The target is an ImmA/IrrE family metallo-endopeptidase from Eubacterium.

Target sequence: MSAYIEAAAIETLRKYKTADPFEILDLIKADVHFANMGTLRGLYHYVRRNVYVYIDCRLDHYNKRAVAAHELAHYVLHRTENRLFLNSSLYSTSRFEREANEFAAYLMWYGGEWQIEEFSGSSIREISCYTKIPVHYLELIL

Starting minibinder sequence: QTTEEKLEEYLEKTKNPDVKELVERVIEAVKEGKDYVPVLKEQVEKVEEREAKKEDIPGGLEAVYDAIVDIVEIILGLR

Backbone model:
Amino acid sequence: MSAYIEAAAIETLRKYKTADPFEILDLIKADVHFANMGTLRGLYHYVRRNVYVYIDCRLDHYNKRAVAAHELAHYVLHRTENRLFLNSSLYSTSRFEREANEFAAYLMWYGGEWQIEEFSGSSIREISCYTKIPVHYLELIL
Amino acid sequence: QTTEEKLEEYLEKTKNPDVKELVERVIEAVKEGKDYVPVLKEQVEKVEEREAKKEDIPGGLEAVYDAIVDIVEIILGLR
């Protein structure tokens, strides 16, 4: 199941030649906004061939990047299924939101120049500190 | 102009019955100091289920999605 999401993240990195979700969003001409999103972490909307992404401005830099990768996942994985996604919790039970979190985790992971073997004996918090990937996302793929 | 006043104005301009219901429920949540996000999610789920059943949705899913974005922008002070 996660194998196809992992493959999609790798293909995305290959296609755009970057793992930086902000750069990829710019390449697809997405309209990205930062604002206090209340209880939302982010929002993705596709309408009239336009992609709109809203990201909570209160998140730290690495969580903003993770949310950007999450919203990009909807463009990559879910564009033909639903045109609106509301990202309100890291622990969502929605299939689409879980897939988007997994995609974000894989994109951030494969965007770095490291191998899992380098982290033998490391705690997930140590891996998070080194990779700059928030712990929750690492928990989905490690 | 307060968030509630802006939402009431939006409601007055709305003809679509699904959008009207949504805005009314959001206003109720705001007045009660409750989180509006579950209201948005419930409406999305409801109309998506109707589309999956091939039911007619006035203005399509797009009308509801556009309204949700408008509501979020009003609540967040972006308009």
């Amino acid at each position: 199941m996660s194998a196809y999401i992992e493959a999609a993240a790798i293909e995305t990195l290959r296609k755009y030649k970057t793992a930086d979700p902000f750069e990829i969003l710019d390449l697809i001409k997405a309209d990205v906004h930062f604002a206090n999103m209340g209880t939302l972490r982010g929002l993705y909307h596709y309408v009239r061939r336009n992609v709109y992404v809203y990201i909570d401005c209160r998140l730290d830099h690495y969580n903003k990047r993770a949310v950007a990768a999450h919203e990009l996942a909807h463009y990559v994985l879910h564009r033909t299924e639903n045109r609106l996604f509301l990202n309100s919790s890291l622990y969502s039970t929605s299939r689409f939101e879980r897939e988007a979190n997994e995609f974000a985790a894989y994109l951030m992971w494969y965007g770095g120049e490291w191998q899992i073997e380098e982290f033998s004996g490391s705690s997930i918090r140590e891996i998070s500190c080194y990779t700059k990937i928030p712990v929750h996302y690492l928990e989905l793929i490690l | 102009q307060t968030t509630e006043e802006k939402l009431e104005e939006y409601l007055e301009k709305t003809k679509n019955p699904d959008v009207k219901e949504l805005v009314e429920r959001v206003i109720e949540a705001v007045k009660e100091g409750k989180d509006y996000v579950p209201v948005l999610k419930e409406q999305v789920e409801k109309v998506e289920e109707r589309e999956a059943k091939k039911e007619d949705i006035p203005g399509g899913l797009e009308a509801v999605y556009d309204a949700i974005v408008d509501i979020v922008e009003i609540i967040l002070g972006l308009r």

Every structure and every effect on binding described here comes from computation, not experiment.

## Round 1: Leu76Ile

Leu76Ile, in the binder's fourth helix, gives a better predicted binder and becomes the incumbent, the design on which further mutations are built. Leucine rests against target Met37 alone, whereas isoleucine also reaches target Ala35 and Tyr54. The two side chains are equal in size and both hydrophobic, so the gain probably comes from shape: branching nearer the backbone may suit this patch.

Elsewhere, binder Tyr36 gains a hydrogen bond to the backbone of target Met37 and binder Leu78 meets target His33, while binder Tyr65 loses contact with target Arg83.

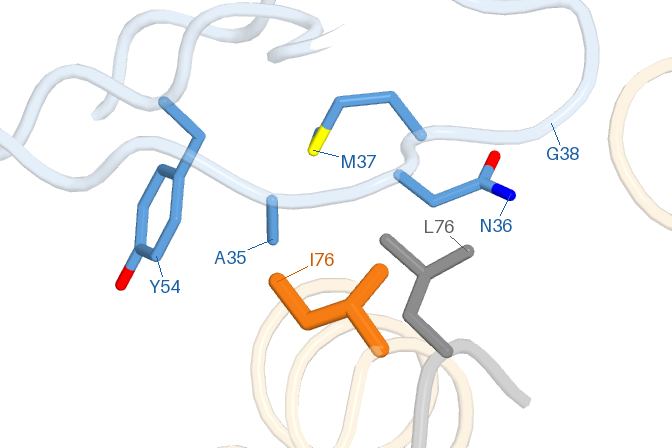
Leu76Ile, with the old side chain in gray, the new one in orange, and target residues including Ala35, Met37 and Tyr54 in blue. Throughout, dashed lines are the polar contacts of just the one model drawn; some don't hold up in repeat predictions, and the text doesn't count them.

## Round 2: Val44Lys+Leu61Val

Computed binding goes up with Val44Lys+Leu61Val, and both mutations are carried forward. In helix 3, binder Val44 only grazes Leu84, a strand residue of the target. Lysine lies against that leucine and hydrogen-bonds to its backbone, a double role suited to a long hydrocarbon stem ending in an amine.

Binder position 61, in helix 4, has no lasting target contact before or after. Lysine is thus the likelier contributor, although the pair cannot be separated. The new incumbent gives up two recent contacts, binder Tyr36 with target Met37 and binder Ile76 with target Tyr54.

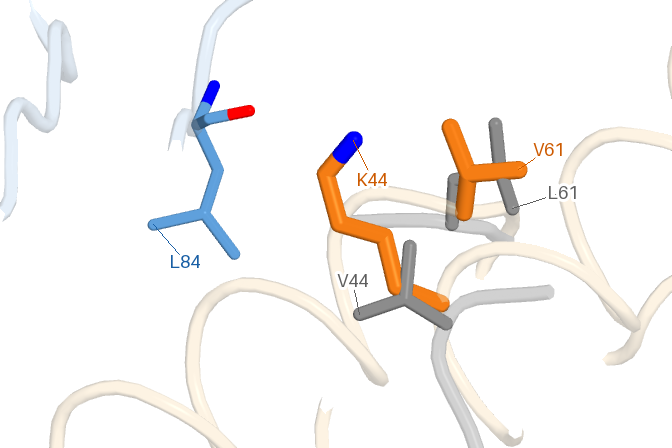
Val44Lys+Leu61Val, shown with target Leu84.

## Round 3: Tyr36Met+Leu40His

Tyr36Met+Leu40His is a far poorer predicted binder and is dropped. In the incumbent, these helix 3 residues only brush the target, Tyr36 at target Met37 and Leu40 at target Leu86. The variant cannot be placed reliably, so its contacts are unknown. A polar histidine in place of leucine might disturb the binder's own packing, but either mutation could be responsible.

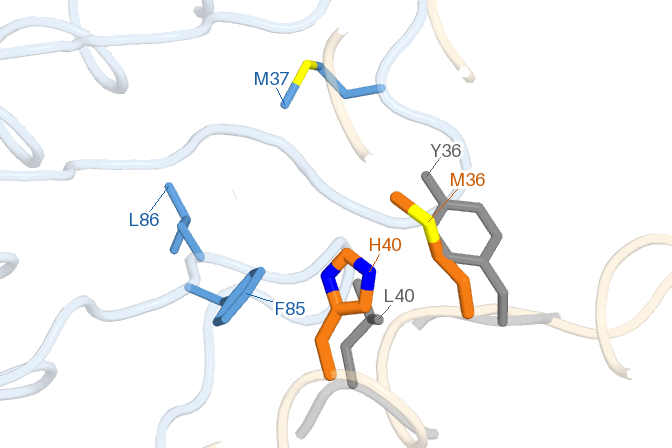
Tyr36Met+Leu40His, with target Met37, Phe85 and Leu86.

## Round 4: Asp35Val

With Asp35Val alone, computed binding goes down sharply, and the incumbent stays. Binder Asp35 sits in the loop just before helix 3, where it touches and hydrogen-bonds to target Thr39. The valine variant has no dependable bound structure. Valine removes both the charge and the side chain's ability to accept hydrogen bonds. Aspartate also often stabilizes the start of a helix, so its value here may extend beyond the contact itself.

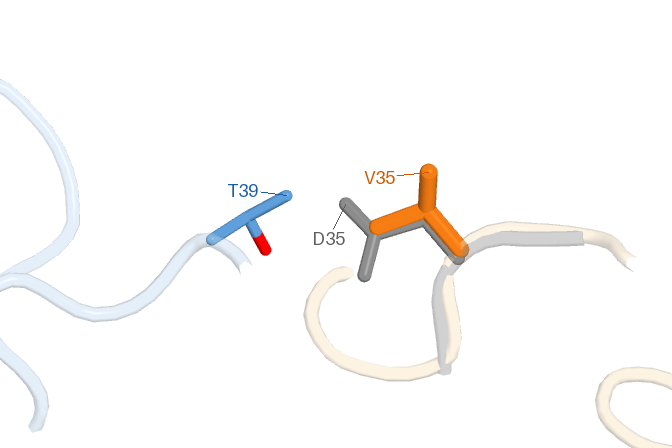
Asp35Val laid onto the earlier design's pose, beside target Thr39.

## Round 5: Leu40Gln+Asp66Asn

Leu40Gln+Asp66Asn is predicted to bind much more weakly and is set aside. Binder Leu40 lightly touches target Leu86, and binder Asp66, in helix 4, skims target His45 and Val47. No trustworthy placement emerges for the variant. A second polar replacement for binder Leu40 fits the idea that this position needs a hydrophobic residue, though the lost charge at position 66 may also matter.

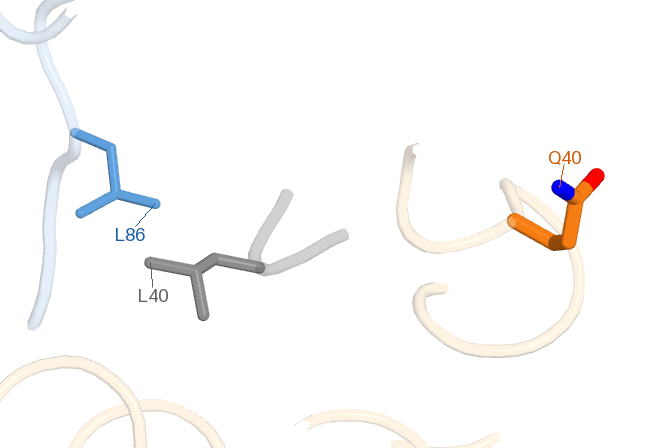
Leu40Gln superimposed on the earlier design's pose, near target Leu86.

## Round 6: Asp35Asn+Glu73Trp

Asp35Asn+Glu73Trp makes a much poorer predicted binder, and neither mutation is kept. Asparagine preserves the hydrogen bond and packing with target Thr39. In helix 4, tryptophan likewise preserves both of glutamate's interactions with target Tyr54, while binder Ile76 shifts from target Ala35 to Asn36.

These modest differences do not explain so large a drop. The loss of two negative charges and the bulk of tryptophan are possible causes.

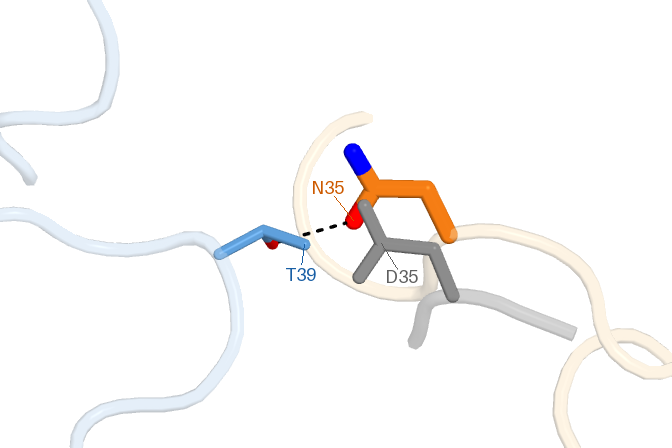
Asp35Asn, next to target Thr39.

## Round 7: Lys41Gln

Lys41Gln leaves computed binding about the same, so the incumbent retains lysine. From helix 3, binder Lys41 lies against target Leu86 and hydrogen-bonds to target Ser88. Glutamine keeps the leucine contact but loses the bond. That bond therefore seems to add little on its own, as is common for polar groups that can bond to water instead.

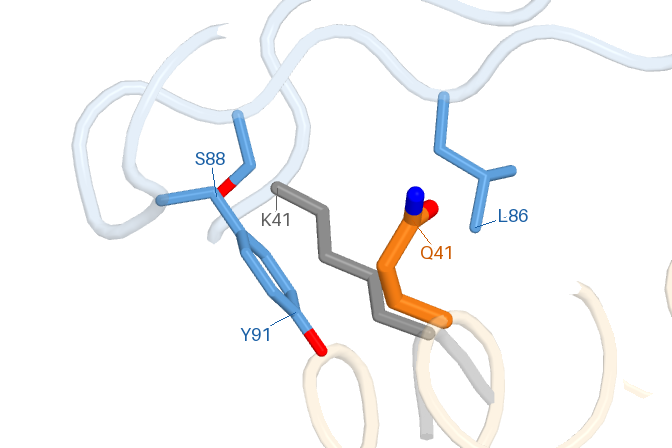
Lys41Gln, with target Leu86, Ser88 and Tyr91.

## Round 8: Glu73Ala

The Glu73Ala variant is predicted to bind more weakly and is discarded. Binder Glu73 both leans on target Tyr54 and hydrogen-bonds to it, whereas the short alanine makes no persistent target contact. Binder Ile76 regains that tyrosine, and binder Tyr36 recovers its bond to the backbone of target Met37, but these apparently do not compensate. Position 73 seems to need enough length to reach the tyrosine.

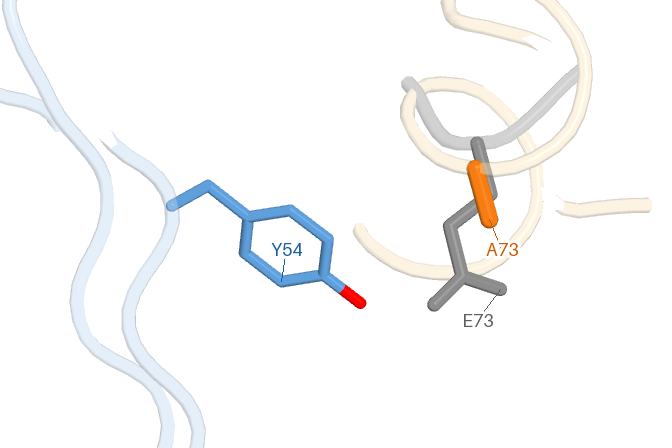
Glu73Ala, shown with target Tyr54.

## Round 9: Lys44Pro+Val69His

Computed binding goes down with Lys44Pro+Val69His, leaving the incumbent in place. Proline loses both of lysine's interactions with target Leu84 and, lacking a backbone NH, may also distort helix 3. In helix 4, Val69 touches target His45, while the larger histidine meets target Val47 and Tyr52 instead.

Other contacts rearrange too: binder Asp66 gains a salt bridge to target Arg48, but binder Glu73 and Leu78 stop packing against target Tyr54. The decline cannot be assigned to one mutation.

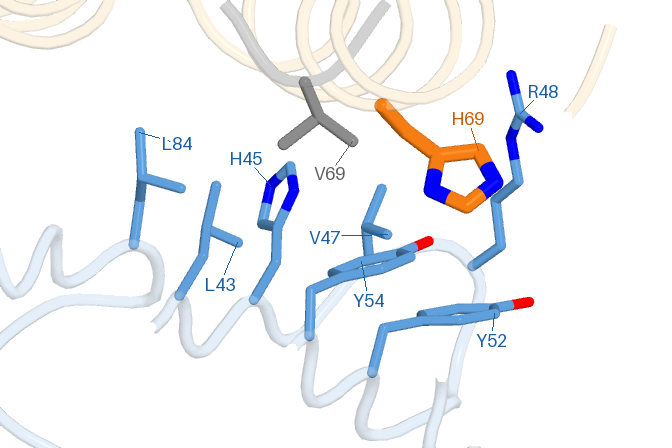
Val69His among target residues including His45, Val47, Tyr52 and Tyr54.

## Round 10: Glu62Asp+Glu73Phe

Glu62Asp+Glu73Phe is predicted to bind about as tightly as the incumbent and is not adopted. At position 62 in helix 4, the shorter aspartate maintains the salt bridge to target Arg83. Phenylalanine cannot reproduce glutamate's hydrogen bond to target Tyr54 but still presses against it, suggesting that packing can suffice here.

Binder Asp66 gains a salt bridge to target Arg48, which may offset losses. Binder Asp35 also lets go of target Thr39, so that contact alone probably does not explain the sensitivity of position 35.

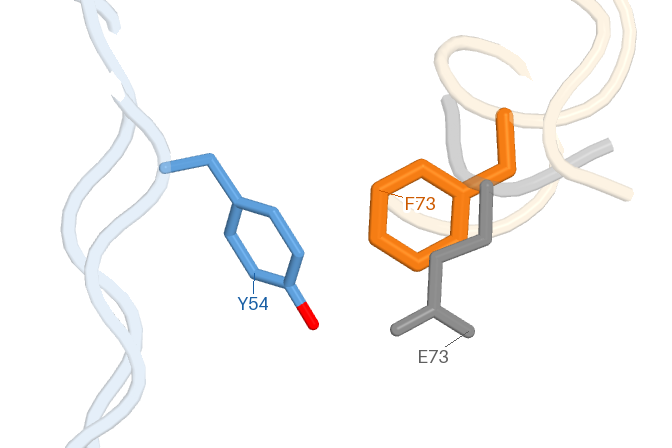
Glu73Phe, beside target Tyr54.

## Round 11: Val72Leu+Leu78Tyr

Computed binding is essentially unchanged by Val72Leu+Leu78Tyr, and the incumbent stands. In helix 4, Val72 contacts target Leu43; leucine contacts target Met37 instead, while binder Ile76 loses that methionine. In the binder's terminal loop, Leu78 lies against target His33 and Tyr54. Its tyrosine replacement keeps only the histidine but adds a hydrogen bond to it. These exchanges appear to cancel.

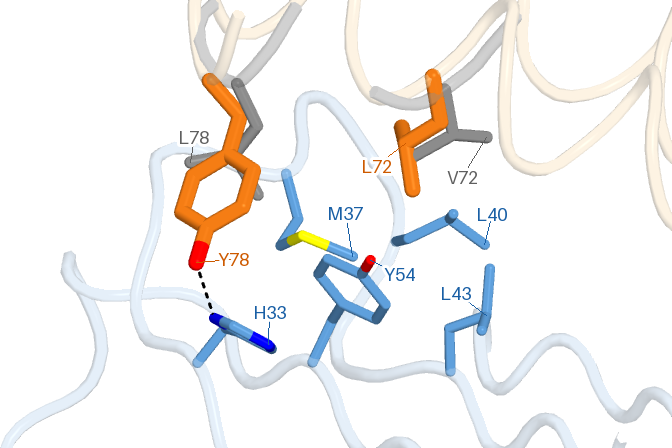
Val72Leu+Leu78Tyr, with target His33, Met37, Leu40, Leu43 and Tyr54.

## Round 12: Tyr36Gln+Lys41Arg

Tyr36Gln+Lys41Arg is a poorer predicted binder and goes no further. Glutamine loses the faint contact that binder Tyr36 makes with target Met37. Arginine keeps the hydrogen bond to target Ser88 and adds one to the backbone of target Leu86, but no longer packs against that leucine. Nonpolar contact may be worth more here than an extra bond, although removing the tyrosine could equally account for the result.

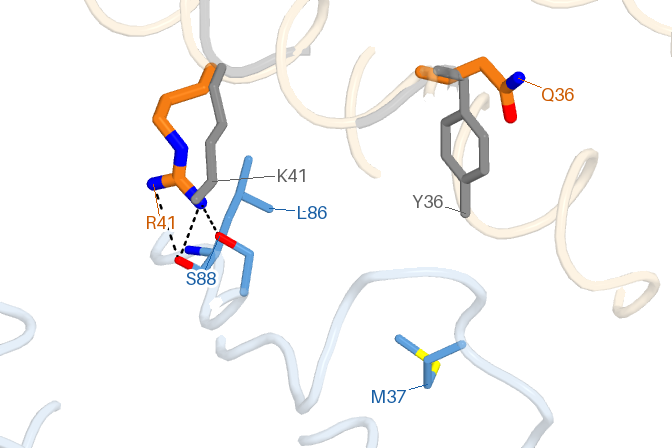
Tyr36Gln+Lys41Arg, near target Met37, Leu86 and Ser88.

## Round 13: Tyr36Lys+Lys41His

With Tyr36Lys+Lys41His, the design is predicted to bind more weakly, so the pair is rejected. Histidine retains the packing with target Leu86 and the bond to target Ser88, and also rests against the serine. Lysine at position 36 loses tyrosine's light touch on target Met37.

Since position 41 keeps its partners, suspicion falls on the loss of binder Tyr36, whose ring may support the binder's own structure. No variant tests that mutation alone.

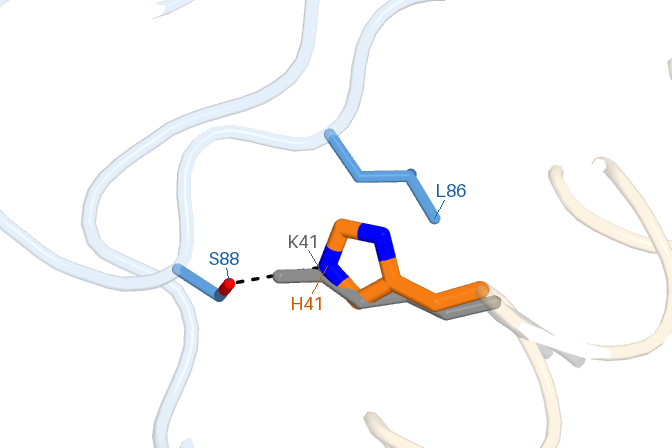
Lys41His, with target Leu86 and Ser88.

## Round 14: Ile68Trp

Ile68Trp sends computed binding far down, and isoleucine stays. From helix 4, binder Ile68 makes a hydrophobic contact with target Leu84. The variant's position on the target is too uncertain to read contacts from. Tryptophan is also hydrophobic but much larger, so a reasonable inference is that its rigid double ring does not fit the available space.

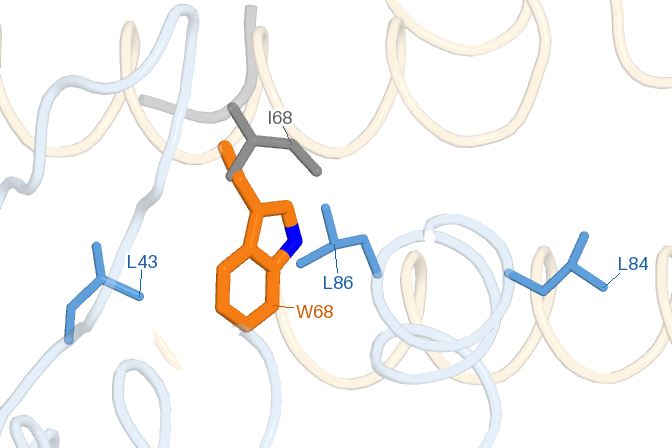
Ile68Trp, with target Leu43, Leu84 and Leu86.

## Round 15: Asp66Thr+Val72Tyr

A far poorer predicted binder results from Asp66Thr+Val72Tyr, and the incumbent is retained. Threonine, like aspartate, only grazes target His45. Tyrosine keeps valine's contact with target Leu43, adds target Met37 and Leu40, and hydrogen-bonds to the methionine's backbone.

Meanwhile, binder Glu62 gains contacts with target His45 and Val47, but binder Asp35 and Ile76 lose their packing with target Thr39 and Ala35, respectively. The large ring may push its neighbours out of place, or the missing aspartate may matter. Added contacts need not mean a better fit.

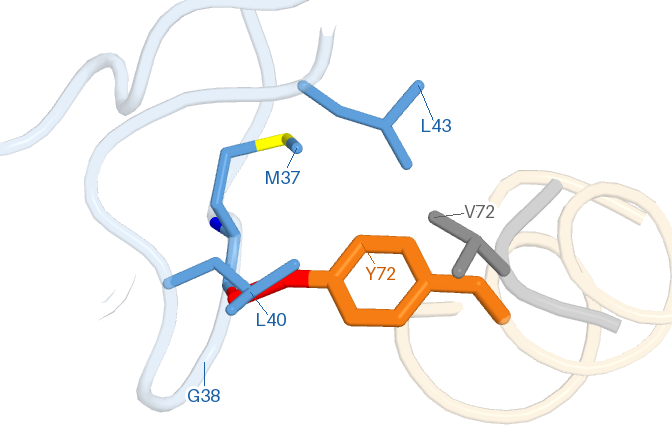
Val72Tyr, with target Met37, Gly38, Leu40 and Leu43.

## Round 16: Asp35Tyr+Lys41Val

Asp35Tyr+Lys41Val is predicted to bind far more weakly and is not kept. The original residues engage target Thr39 and target Leu86 and Ser88, respectively, but the variant yields no reliable complex. Valine may be too short to stand in for lysine. Still, replacing binder Asp35 is enough for a large loss in round 4 and could be enough here.

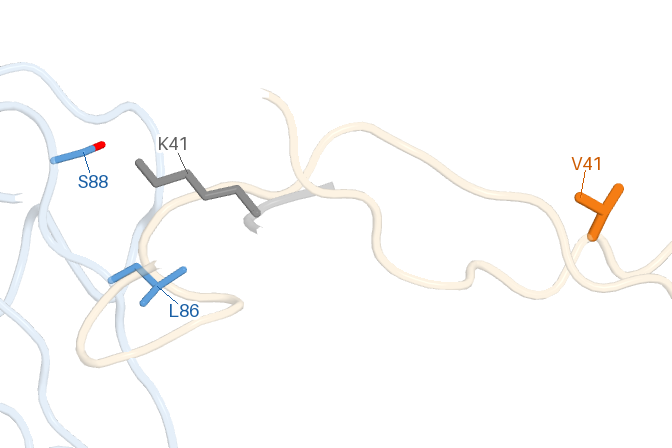
Lys41Val overlaid on the earlier design's pose, with target Leu86 and Ser88.

## Round 17: Gln43Glu+Ile71Ala

Gln43Glu+Ile71Ala is predicted to bind more tightly and becomes the incumbent. Neither binder position, 43 in helix 3 or 71 in helix 4, holds a stable contact with the target before or after mutation, so contacts do not explain the gain. The added negative charge or a change in how the helices settle together might act indirectly, but neither mutation can be credited individually.

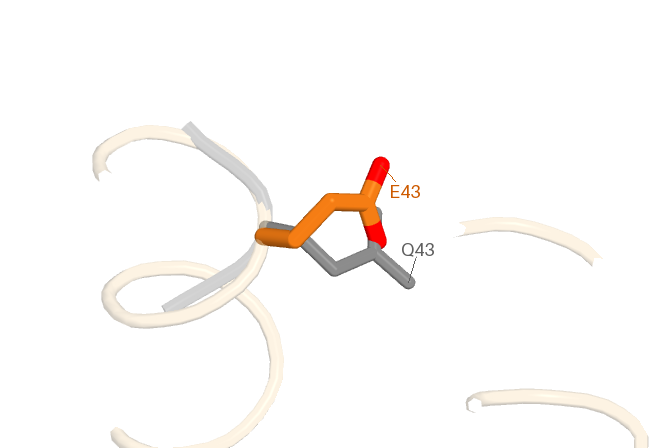
Gln43Glu, with no target residue near enough to be drawn.

## Round 18: Asp35Tyr+Ile68Leu

Against the new incumbent, Asp35Tyr+Ile68Leu is a much poorer predicted binder and is dropped. Tyrosine still touches target Thr39 but lacks aspartate's hydrogen bond and charge. Leucine maintains isoleucine's contact with target Leu84. Earlier rounds make the loss of binder Asp35 the likelier cause, though altered branching at position 68 could contribute.

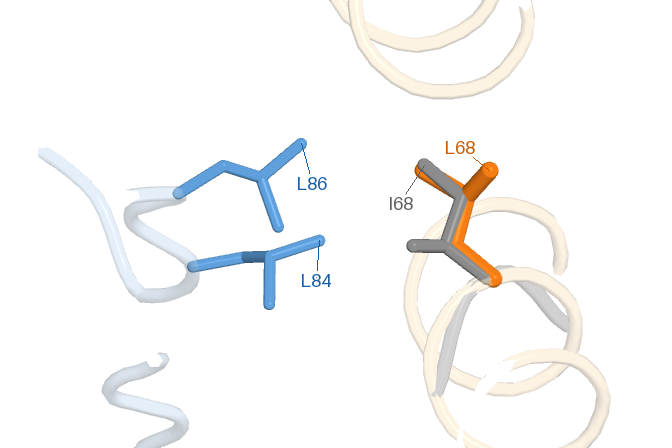
Ile68Leu, beside target Leu84 and Leu86.

## Round 19: Asp35Tyr+Lys41Ser

Computed binding goes down steeply with Asp35Tyr+Lys41Ser, and the incumbent holds. With no credible placement for the variant, the fate of the contacts with target Thr39, Leu86 and Ser88 is unknown. Serine offers little of lysine's nonpolar surface, and the result also matches every other replacement of binder Asp35, whatever mutation accompanies it.

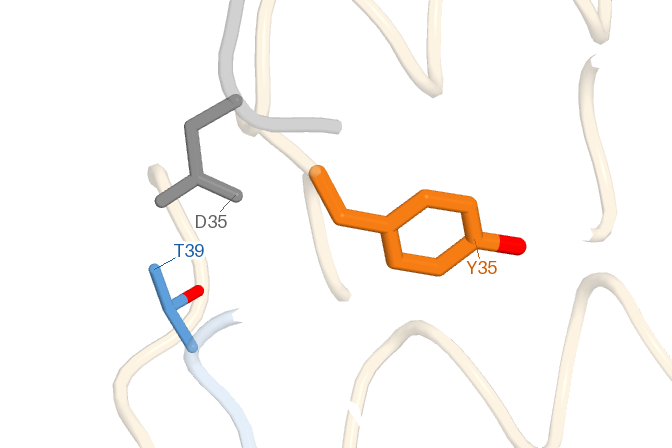
Asp35Tyr laid onto the earlier design's pose, near target Thr39.

## The final design and what the target wants

The best design overall is the incumbent from round 17. It carries Gln43Glu+Val44Lys+Leu61Val+Ile71Ala+Leu76Ile and is a far better predicted binder than the start, with a confidently modelled interface.

Final sequence: QTTEEKLEEYLEKTKNPDVKELVERVIEAVKEGKDYVPVLKEEKEKVEEREAKKEDIPGGVEAVYDAIVDAVEIIIGLR

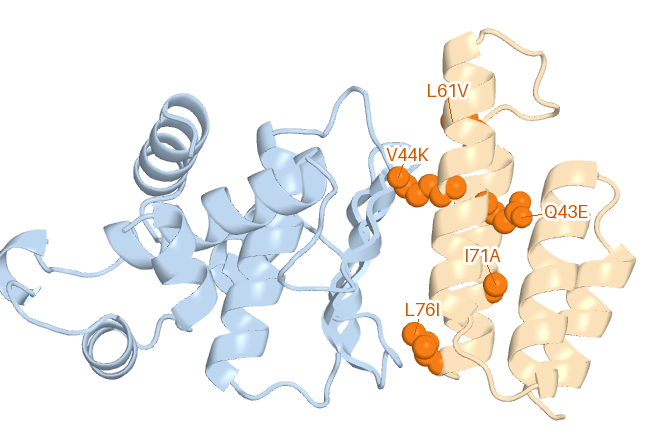
The whole final complex, with the target in pale blue, the binder in pale orange, and side chains that differ from the start as orange spheres.

The predictions favor compact hydrophobic side chains along binder helix 4: Ile68 against target Leu84, Val69 against target His45 and Tyr54, Val72 against target Leu43, and Ile76 against target Ala35 and Met37. Flanking them, binder Tyr65 covers target Arg83 and Leu84, and binder Leu78 covers target His33 and Tyr54. Position 73 appears to need a side chain that reaches target Tyr54, as glutamate or phenylalanine does.

Along helix 3, they favor Val37 against target Leu40 and long side chains with polar tips at positions 41 and 44. Lysine or glutamine at 41 lies against target Leu86, and lysine at 44 both packs against target Leu84 and bonds to its backbone. In the preceding loop, they strongly favor keeping Asp35, opposite target Thr39.

The clearest things to avoid in the binder are replacing Asp35, placing tryptophan at 68 and shortening 73 to alanine. On the less certain evidence of paired mutations, the predictions also disfavor losing Tyr36, polar residues at 40, proline at 44, histidine at 69, tyrosine at 72 and tryptophan at 73.